Designing a minibinder against YheA

The target is the UPF0342 protein YheA, or possibly one domain of it: MAVNFYDVAYDLENALRGSEEFTRLKNLYDEVNADESAKRMFENFRDVQLRLQQKQMAGEEITQEEVTQAQKTVALVQQHEKISQLMEAEQRMSMLIGELNKIIMKPLEELYGSVEG

The starting binder has 71 residues: SNHYFSFIERYLILKVILLRTELKKMGDPKAVAEQSRKFDEAVKKGPFAYPALQSAKERLEKIIAKRRAAQ

Structure prediction before any mutation:
């Protein structure tokens, strides 16, 4: 008897949707997007991150002024209660997904062994 | 809806960029080149790459701390 892989996958989706990790993440995400000040702070943070990443990919130097601006932006995000809580919830969700991936990959890891030592 | 990193992933990417810049100022081009390659690989994994990004950040922090302690 073959297991219907998609039925099992949908059961996992439902469990994830009902988890404490997802519920907290969704609530914090909604709170940040409903707070105009927090939303603008995140958008500025995202723009700084994207700009500096693009410069490094293009081989351009990051100036001291850009470093100072980025350090200030990081500090503001880190000090912001709602945004920092959202990032903590994202971290917990990522760890949960990572644990689920370890379980899924276990048969292959047992067959071939771990690639990284 | 765009494909883009979560908030924590963007935070880690920016932190690593800043740490790489600091390490360049300390004059260790081999360490910078090695960590840049590892970081680029972590970024390519995309969303939910938090463990790889966190590891990249921690490695850079350790290298910088060792260099400062040797001064």
């Amino acid at each position: 008897m073959a297991v219907n892989f998609y039925d099992v996958a949908y059961d996992l989706e439902n469990a994830l949707r009902g988890s404490e990790e997802f519920t907290r993440l969704k609530n914090l995400y909604d709170e940040v997007n409903a707070d105009e000040s927090a939303k603008r702070m995140f958008e500025n943070f995202r723009d700084v991150q994207l700009r500096l990443q693009q410069k490094q990919m293009a081989g351009e130097e990051i100036t001291q002024e850009e470093v100072t601006q980025a350090q200030k932006t990081v500090a503001l995000v880190q000090q912001h209660e709602k945004i920092s809580q959202l990032m903590e919830a994202e971290q917990r969700m990522s760890m949960l997904i990572g644990e689920l991936n370890k379980i899924i990959m276990k048969p292959l890891e047992e067959l071939y062994g771990s690639v990284e030592g | 809806s765009n494909h883009y990193f979560s908030f924590i992933e963007r935070y880690l990417i920016l932190k690593v960029i800043l740490l790489r810049t600091e390490l360049k100022k300390m004059g260790d081009p081999k360490a910078v080149a090695e960590q840049s390659r590892k970081f680029d690989e972590a970024v390519k994994k995309g969303p939910f790459a938090y463990p790889a990004l966190q590891s990249a950040k921690e490695r850079l922090e350790k290298i910088i701390a060792k260099r400062r302690a040797a001064q």

The site is almost entirely helical. The binder lays its first helix along the target's Phe42, Phe45, Leu52, Val67, Val74 and Met87, a nonpolar stretch bordered by glutamines and Glu90. All structures and binding effects described here are computed, not measured. Each round makes one or more swaps in the binder and is compared with the best design so far, initially the starting one.

1. What does Phe7→Met do at the start of the first helix? It scores level with the starting design and is not kept. Both residues touch target Phe42 and Met87 and hydrogen-bond to Glu90 through the backbone. The flexible methionine trades side contacts with target Leu86 and Glu90 for Phe45, Val77 and Ile83, so this nonpolar patch seems to accept either shape.

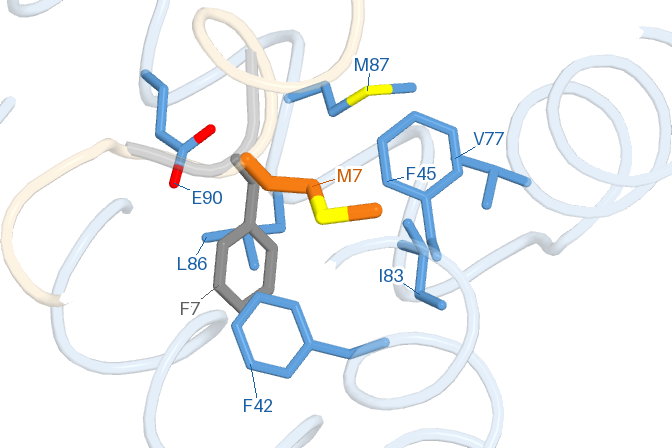
Phe7→Met near target Phe42, Phe45, Met87 and Glu90, with the old side chain gray, the new one orange and target residues blue. Throughout, dashed lines are the polar contacts of just the one model drawn; a bond that most other predictions lack is treated as absent in the text.

2. How does Gln35→Tyr fare in the second helix? The calculation is essentially indifferent, and glutamine stays. Neither side chain makes lasting contact with the target. Elsewhere, binder Phe48 gains a backbone hydrogen bond to target Ser94, with no evident benefit.

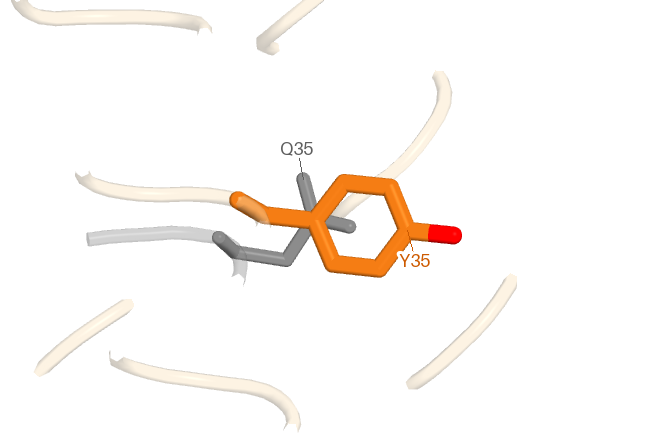
Gln35→Tyr, with no target residue near enough to draw.

3. What happens when Tyr11→Leu, Leu14→Lys, Leu18→Ala and Lys25→Met are combined in the first helix? The set is strongly disfavored by the calculation and is dropped. The variant cannot be placed reliably on the target. Originally, Tyr11, Leu14 and Leu18 cover a strip including target Met87, Phe45, Val74 and Val67, while Lys25 hydrogen-bonds to Gln64. Putting a charge on that strip and shrinking its neighbors plausibly spoils the fit, but no single swap can be blamed.

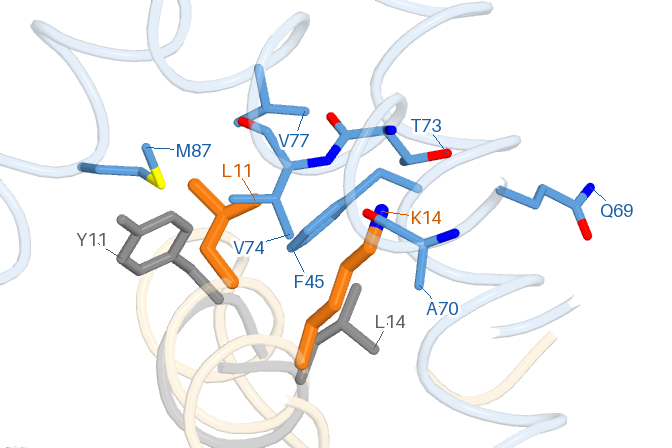
Leu14→Lys and Tyr11→Leu, laid onto the earlier design's pose, near target Phe45, Val74 and Met87.

4. Does Phe5→Tyr matter in the loop before the first helix? The computed result hardly moves, so the swap is set aside. Phenylalanine has no stable contact here and tyrosine only grazes target Gln53, which probably leaves the added hydroxyl little to do.

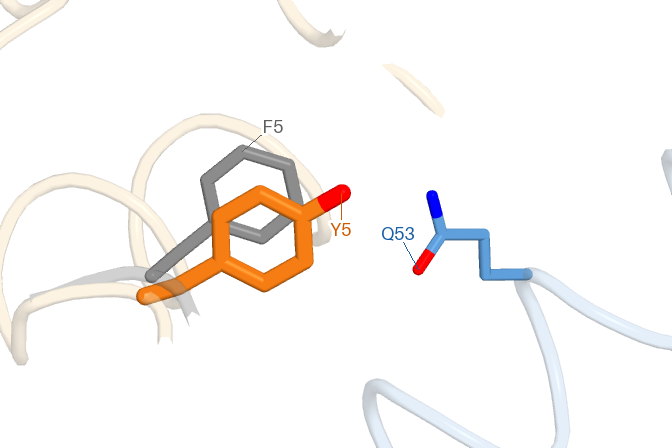
Phe5→Tyr beside target Gln53.

5. What comes of removing a hydroxyl with Tyr11→Phe? The variant scores about the same, and tyrosine remains. The hydrogen bond to target Gln78 goes, but the ring still lies against Val74, Gln78 and Met87 and adds Phe45 and Val77. Either the bond is worth little or the extra packing makes up for it.

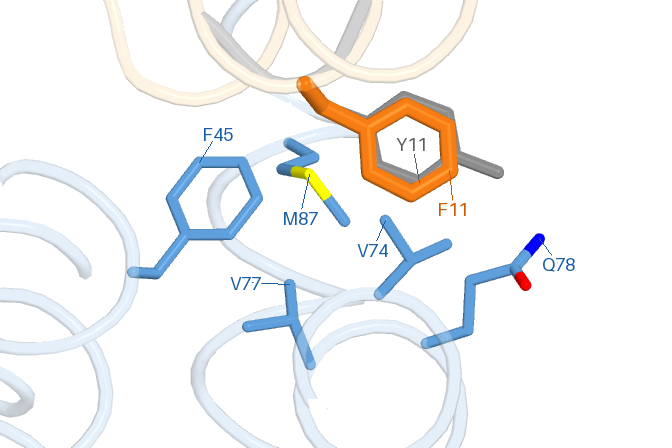
Tyr11→Phe among target Phe45, Val74, Val77, Gln78 and Met87.

6. What about Thr21→Val, farther along the first helix? It is computed to be roughly neutral and is not adopted. Threonine only brushes target Gln56, Ile62 and Val67. Valine, similar in shape but with a methyl in place of the hydroxyl, settles against Ile62, apparently too small a gain to register.

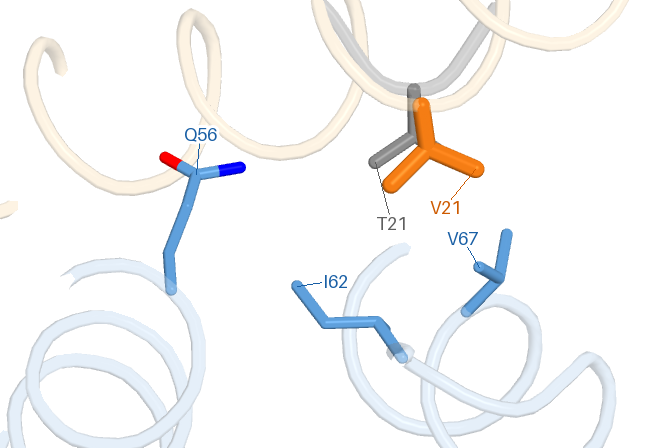
Thr21→Val near target Gln56, Ile62 and Val67.

7. How do Ser6→Thr, Phe7→Met, Lys30→Glu and Ala31→Gly perform together? They are computed to be favorable, and all four are carried forward. Thr6 rests against target Glu90 as serine did, Met7 repeats its contacts from round 1, and positions 30 and 31 in the second helix hold no lasting contact. Binder Leu14 now reaches target Leu52, and binder Phe48 reaches Met93. The fit may have adjusted as a whole, but methionine alone was neutral and no one swap can take the credit.

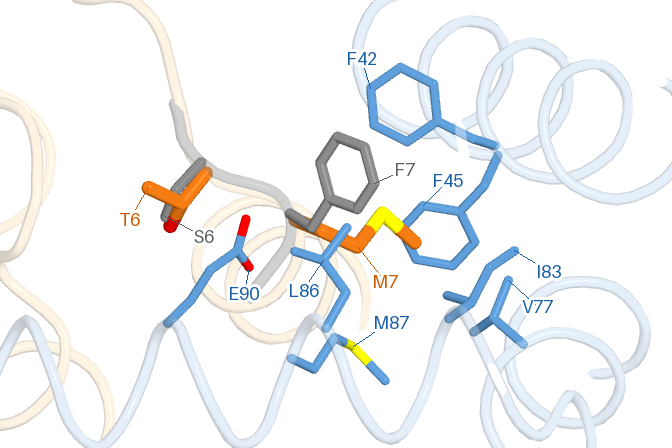
Phe7→Met and Ser6→Thr near target Phe42, Phe45, Met87 and Glu90.

8. What does Thr21→Val do on this new background? It scores above the best design so far and is kept. Where threonine skims target Ile62 and Val67, valine sits against both, although binder Lys25 loses its hydrogen bond to Gln64. A nonpolar side chain suits these two nonpolar partners. The contrast with round 6 suggests that the benefit depends on the rest of the binder.

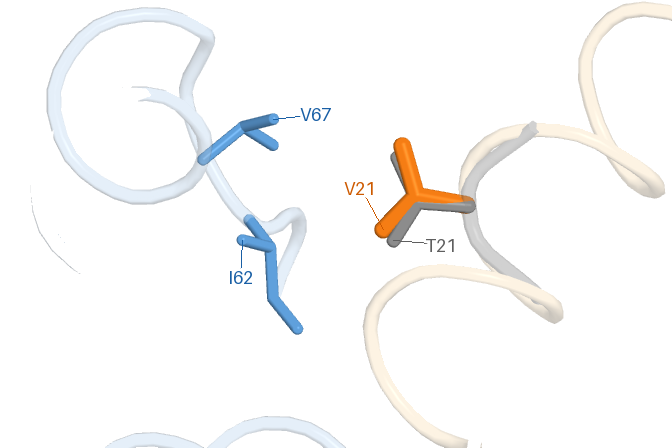
Thr21→Val beside target Ile62 and Val67.

9. What follows from reversing a charge in the second helix with Asp40→Lys? The calculation disfavors it heavily, and aspartate stays. Lysine reaches target Met57, whereas aspartate has no steady partner. Binder Lys25 and Tyr50 also gain contacts, but Lys15, Val21 and Phe48 lose theirs with target Val74, Val67 and Met93. The longer, positive side chain may shift how the binder sits, at a cost the new contacts do not repay.

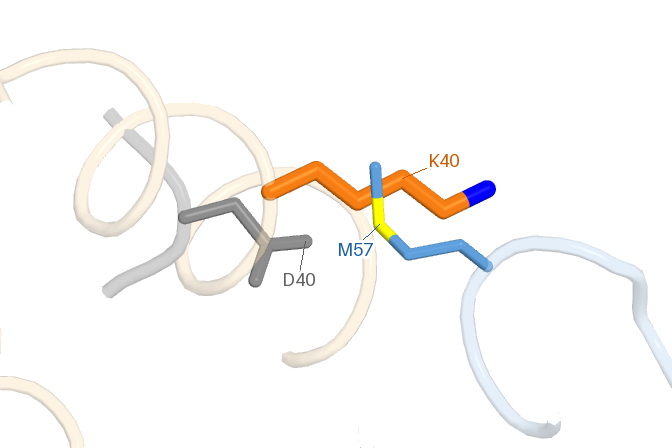
Asp40→Lys beside target Met57.

10. How is Arg20→Pro received in the first helix? It scores far below the best design so far and is discarded. Arginine lies against target Gln56 and hydrogen-bonds to it, while the proline variant has no dependable bound position. Proline lacks the backbone NH that a helix needs, so it probably distorts the main binding helix.

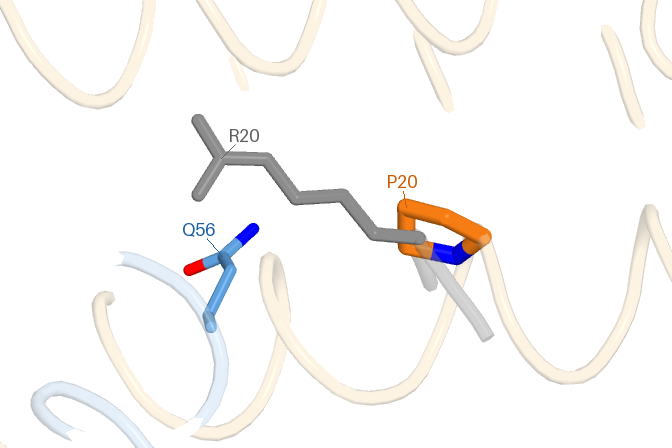
Arg20→Pro near target Gln56.

11. What is the effect of Phe48→Lys, in the loop after the second helix? It is computed to be very unfavorable, so phenylalanine stays. The phenylalanine covers target Met93 and Ser94, with a backbone hydrogen bond to the latter. Lysine keeps none of this, and binder Arg20 stops packing against target Gln56, though Lys25 and Tyr50 gain contacts. The ring probably provides a nonpolar anchor that a charged chain cannot replace.

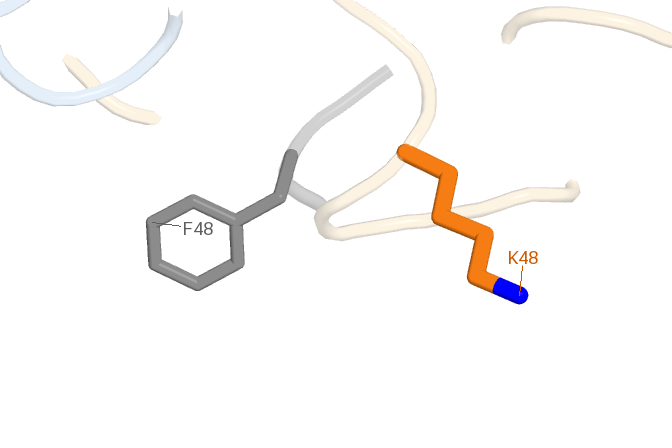
Phe48→Lys, with the old binder laid onto the new pose and no target residue near enough to draw.

12. Where does Arg20→Ile lead? This swap is favored by the calculation and joins the best design so far. Isoleucine gives up the hydrogen bond to target Gln56 but still leans on it, while binder Ser36 now bonds to that glutamine and Phe39 packs against it. Binder Lys25 regains target Gln64, and Tyr11, Ile13 and Leu14 each shed a contact. The shorter side chain may let the second helix close in, and the proline result now looks more like a backbone problem than a need for arginine.

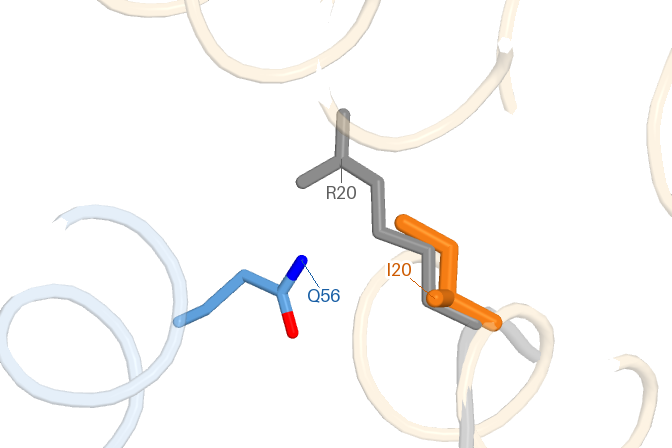
Arg20→Ile beside target Gln56.

13. What if Thr6→Ser and Met7→Phe restore two starting residues, alongside Asp40→Tyr and Lys45→Ala in the second helix? The combination scores well below the best design so far, by a large margin, and is dropped. Positions 6 and 7 keep their partners, with Phe7 adding target Val77. Tyr40 touches target Met57, as Asp40 by now does, and position 45 stays clear of the target. Binder Ile20 loses target Gln56, while Tyr11 and Leu14 each regain a contact. These shifts do not explain so large a fall, though round 9 makes position 40 a suspect.

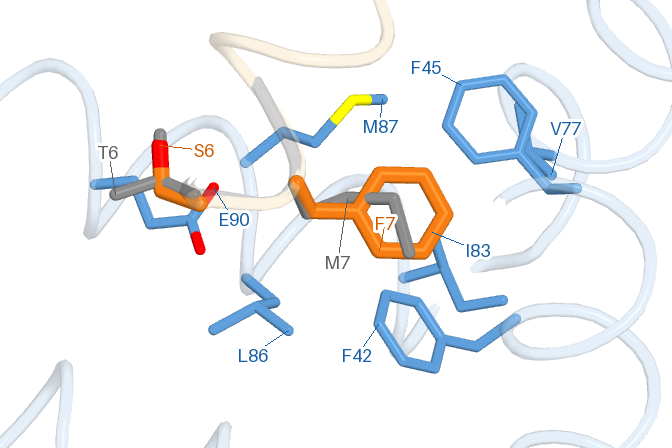
Met7→Phe and Thr6→Ser near target Phe42, Phe45, Met87 and Glu90.

14. What does Ile8→Lys change near the start of the first helix? It makes little computed difference and is not retained. Lysine keeps the contact with target Met87 and the backbone hydrogen bond to Glu90, while its side chain moves from Glu90 to Gln91. Far away, binder Lys24 forms a salt bridge with target Glu61. Position 8 seems tolerant, perhaps because a backbone bond does not need a particular side chain.

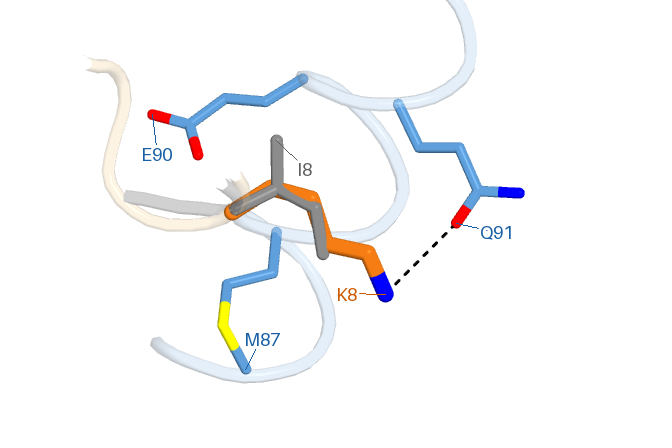
Ile8→Lys near target Met87, Glu90 and Gln91.

15. How does the charge reversal Lys44→Glu turn out in the second helix? It is sharply disfavored by the calculation, and lysine remains. Lysine lies against target Met57, but glutamate does not. Binder Asp40 loses Met57 too, and Leu14 loses target Val48, although Phe39 gains Gln53. Lysine's long hydrocarbon stem probably suits methionine better, and glutamate may also repel Asp40, one helical turn away.

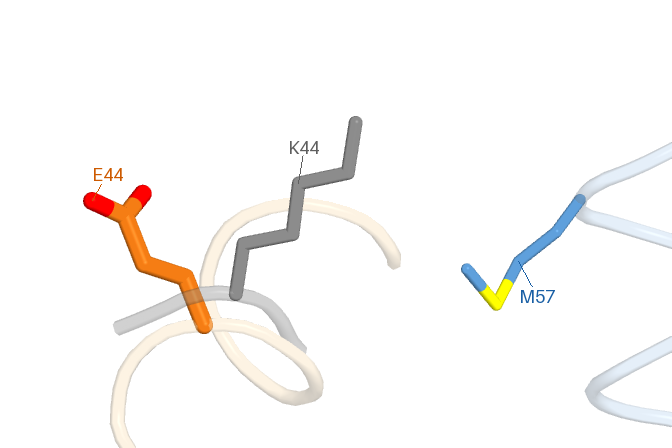
Lys44→Glu beside target Met57.

16. What does the larger side chain of Ile13→Phe bring to the first helix? The swap is computed to be highly unfavorable and is left behind. The ring keeps target Gln49 and adds Gln53, and binder Phe5 also reaches Gln49. Farther along, however, binder Ile17, Ile20 and Val21 lose target Leu52, Gln56 and Ile62, respectively. The extra bulk may prop the helix away from the target.

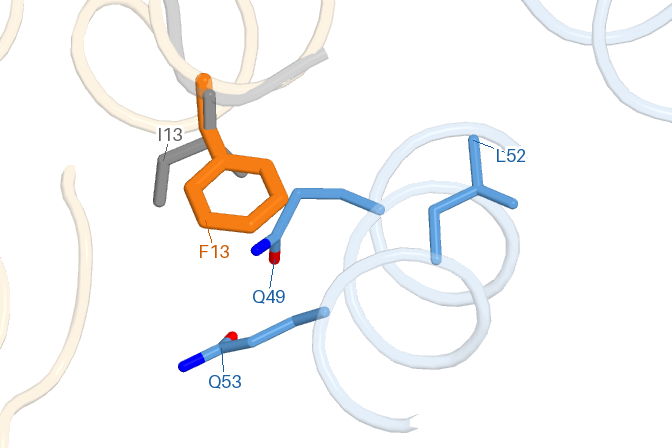
Ile13→Phe near target Gln49, Leu52 and Gln53.

17. How does Arg10→Asn compare, also in the first helix? It scores below the best design so far, so arginine stays. Arginine stretches across target Phe45, Arg46 and Gln49 and hydrogen-bonds to Gln49, whereas asparagine touches only Phe42. Binder Met7 also loses target Phe45, Ile83 and Met87, gaining only Leu86, while Tyr11 and Leu14 each add a contact. Asparagine is probably too short to supply both the packing and the polar tip.

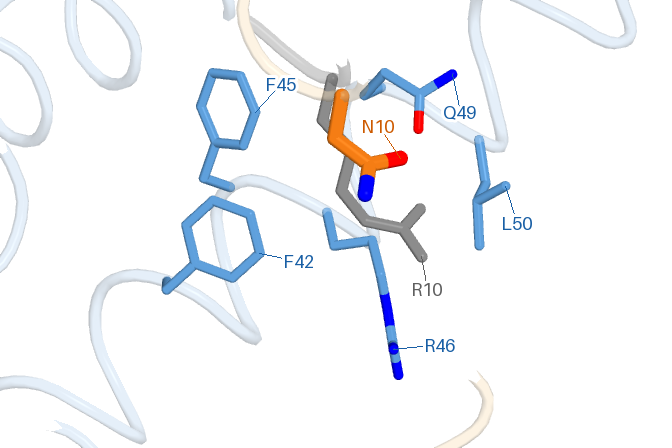
Arg10→Asn near target Phe42, Phe45, Arg46 and Gln49.

18. And what of Phe5→Leu in the opening loop? The calculation finds little to choose between them, and phenylalanine stays. Both only graze target Gln53, with leucine also brushing Gln49, and binder Ile13 picks up Gln53. As in round 4, this position appears peripheral.

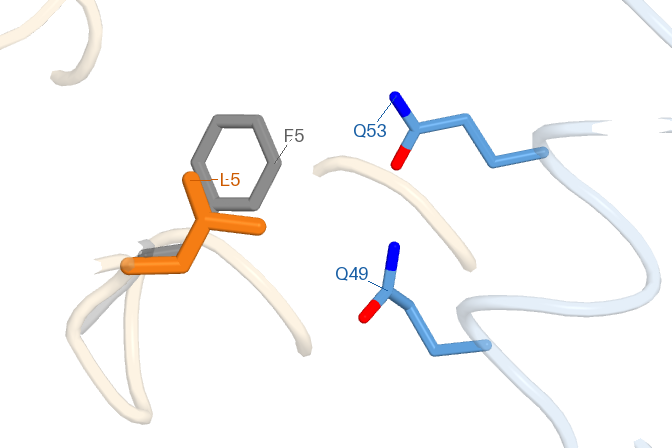
Phe5→Leu near target Gln49 and Gln53.

The best design overall comes from round 12 and carries Ser6→Thr, Phe7→Met, Arg20→Ile, Thr21→Val, Lys30→Glu and Ala31→Gly. It scores far above the starting design, and its interface is predicted with confidence.

Its sequence is: SNHYFTMIERYLILKVILLIVELKKMGDPEGVAEQSRKFDEAVKKGPFAYPALQSAKERLEKIIAKRRAAQ

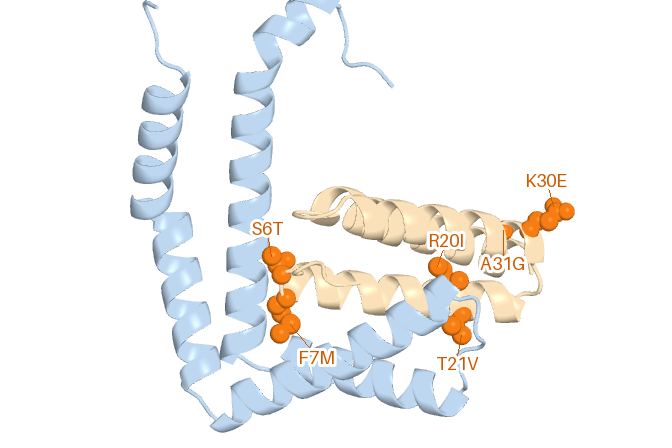
The final complex, with the target pale blue, the binder pale orange and the side chains that differ from the start as orange spheres.

The predictions favor an unbroken first helix with a largely nonpolar face. That means methionine or phenylalanine at binder position 7 against target Phe42 and Met87, and an aromatic ring at 11 against Val74 and Gln78. Binder Leu14, Ile17 and Leu18 continue the strip over target Phe45, Leu52 and Val67, although none was swapped alone. Compact nonpolar residues complete it, with Ile20 at target Gln56 and, in the improved background, Val21 at Ile62 and Val67. Position 10 favors a long side chain with a polar tip, as arginine offers target Gln49.

Beyond that helix, the predictions favor binder Ser36 and Phe39 around target Gln56, Asp40 and Lys44 beside Met57, and the ring of Phe48 near Ile97, with Tyr50 bonding to Gln91. Positions 5, 8 and 35 tolerate the swaps tried. The calculations argue against proline in the binding helix, a bulky ring at 13, a short side chain at 10, charge reversal at 40 or 44, lysine at 48, and combined swaps that shrink and charge the nonpolar strip. A new contact at the swapped position is not enough, since it can come with losses elsewhere on the interface.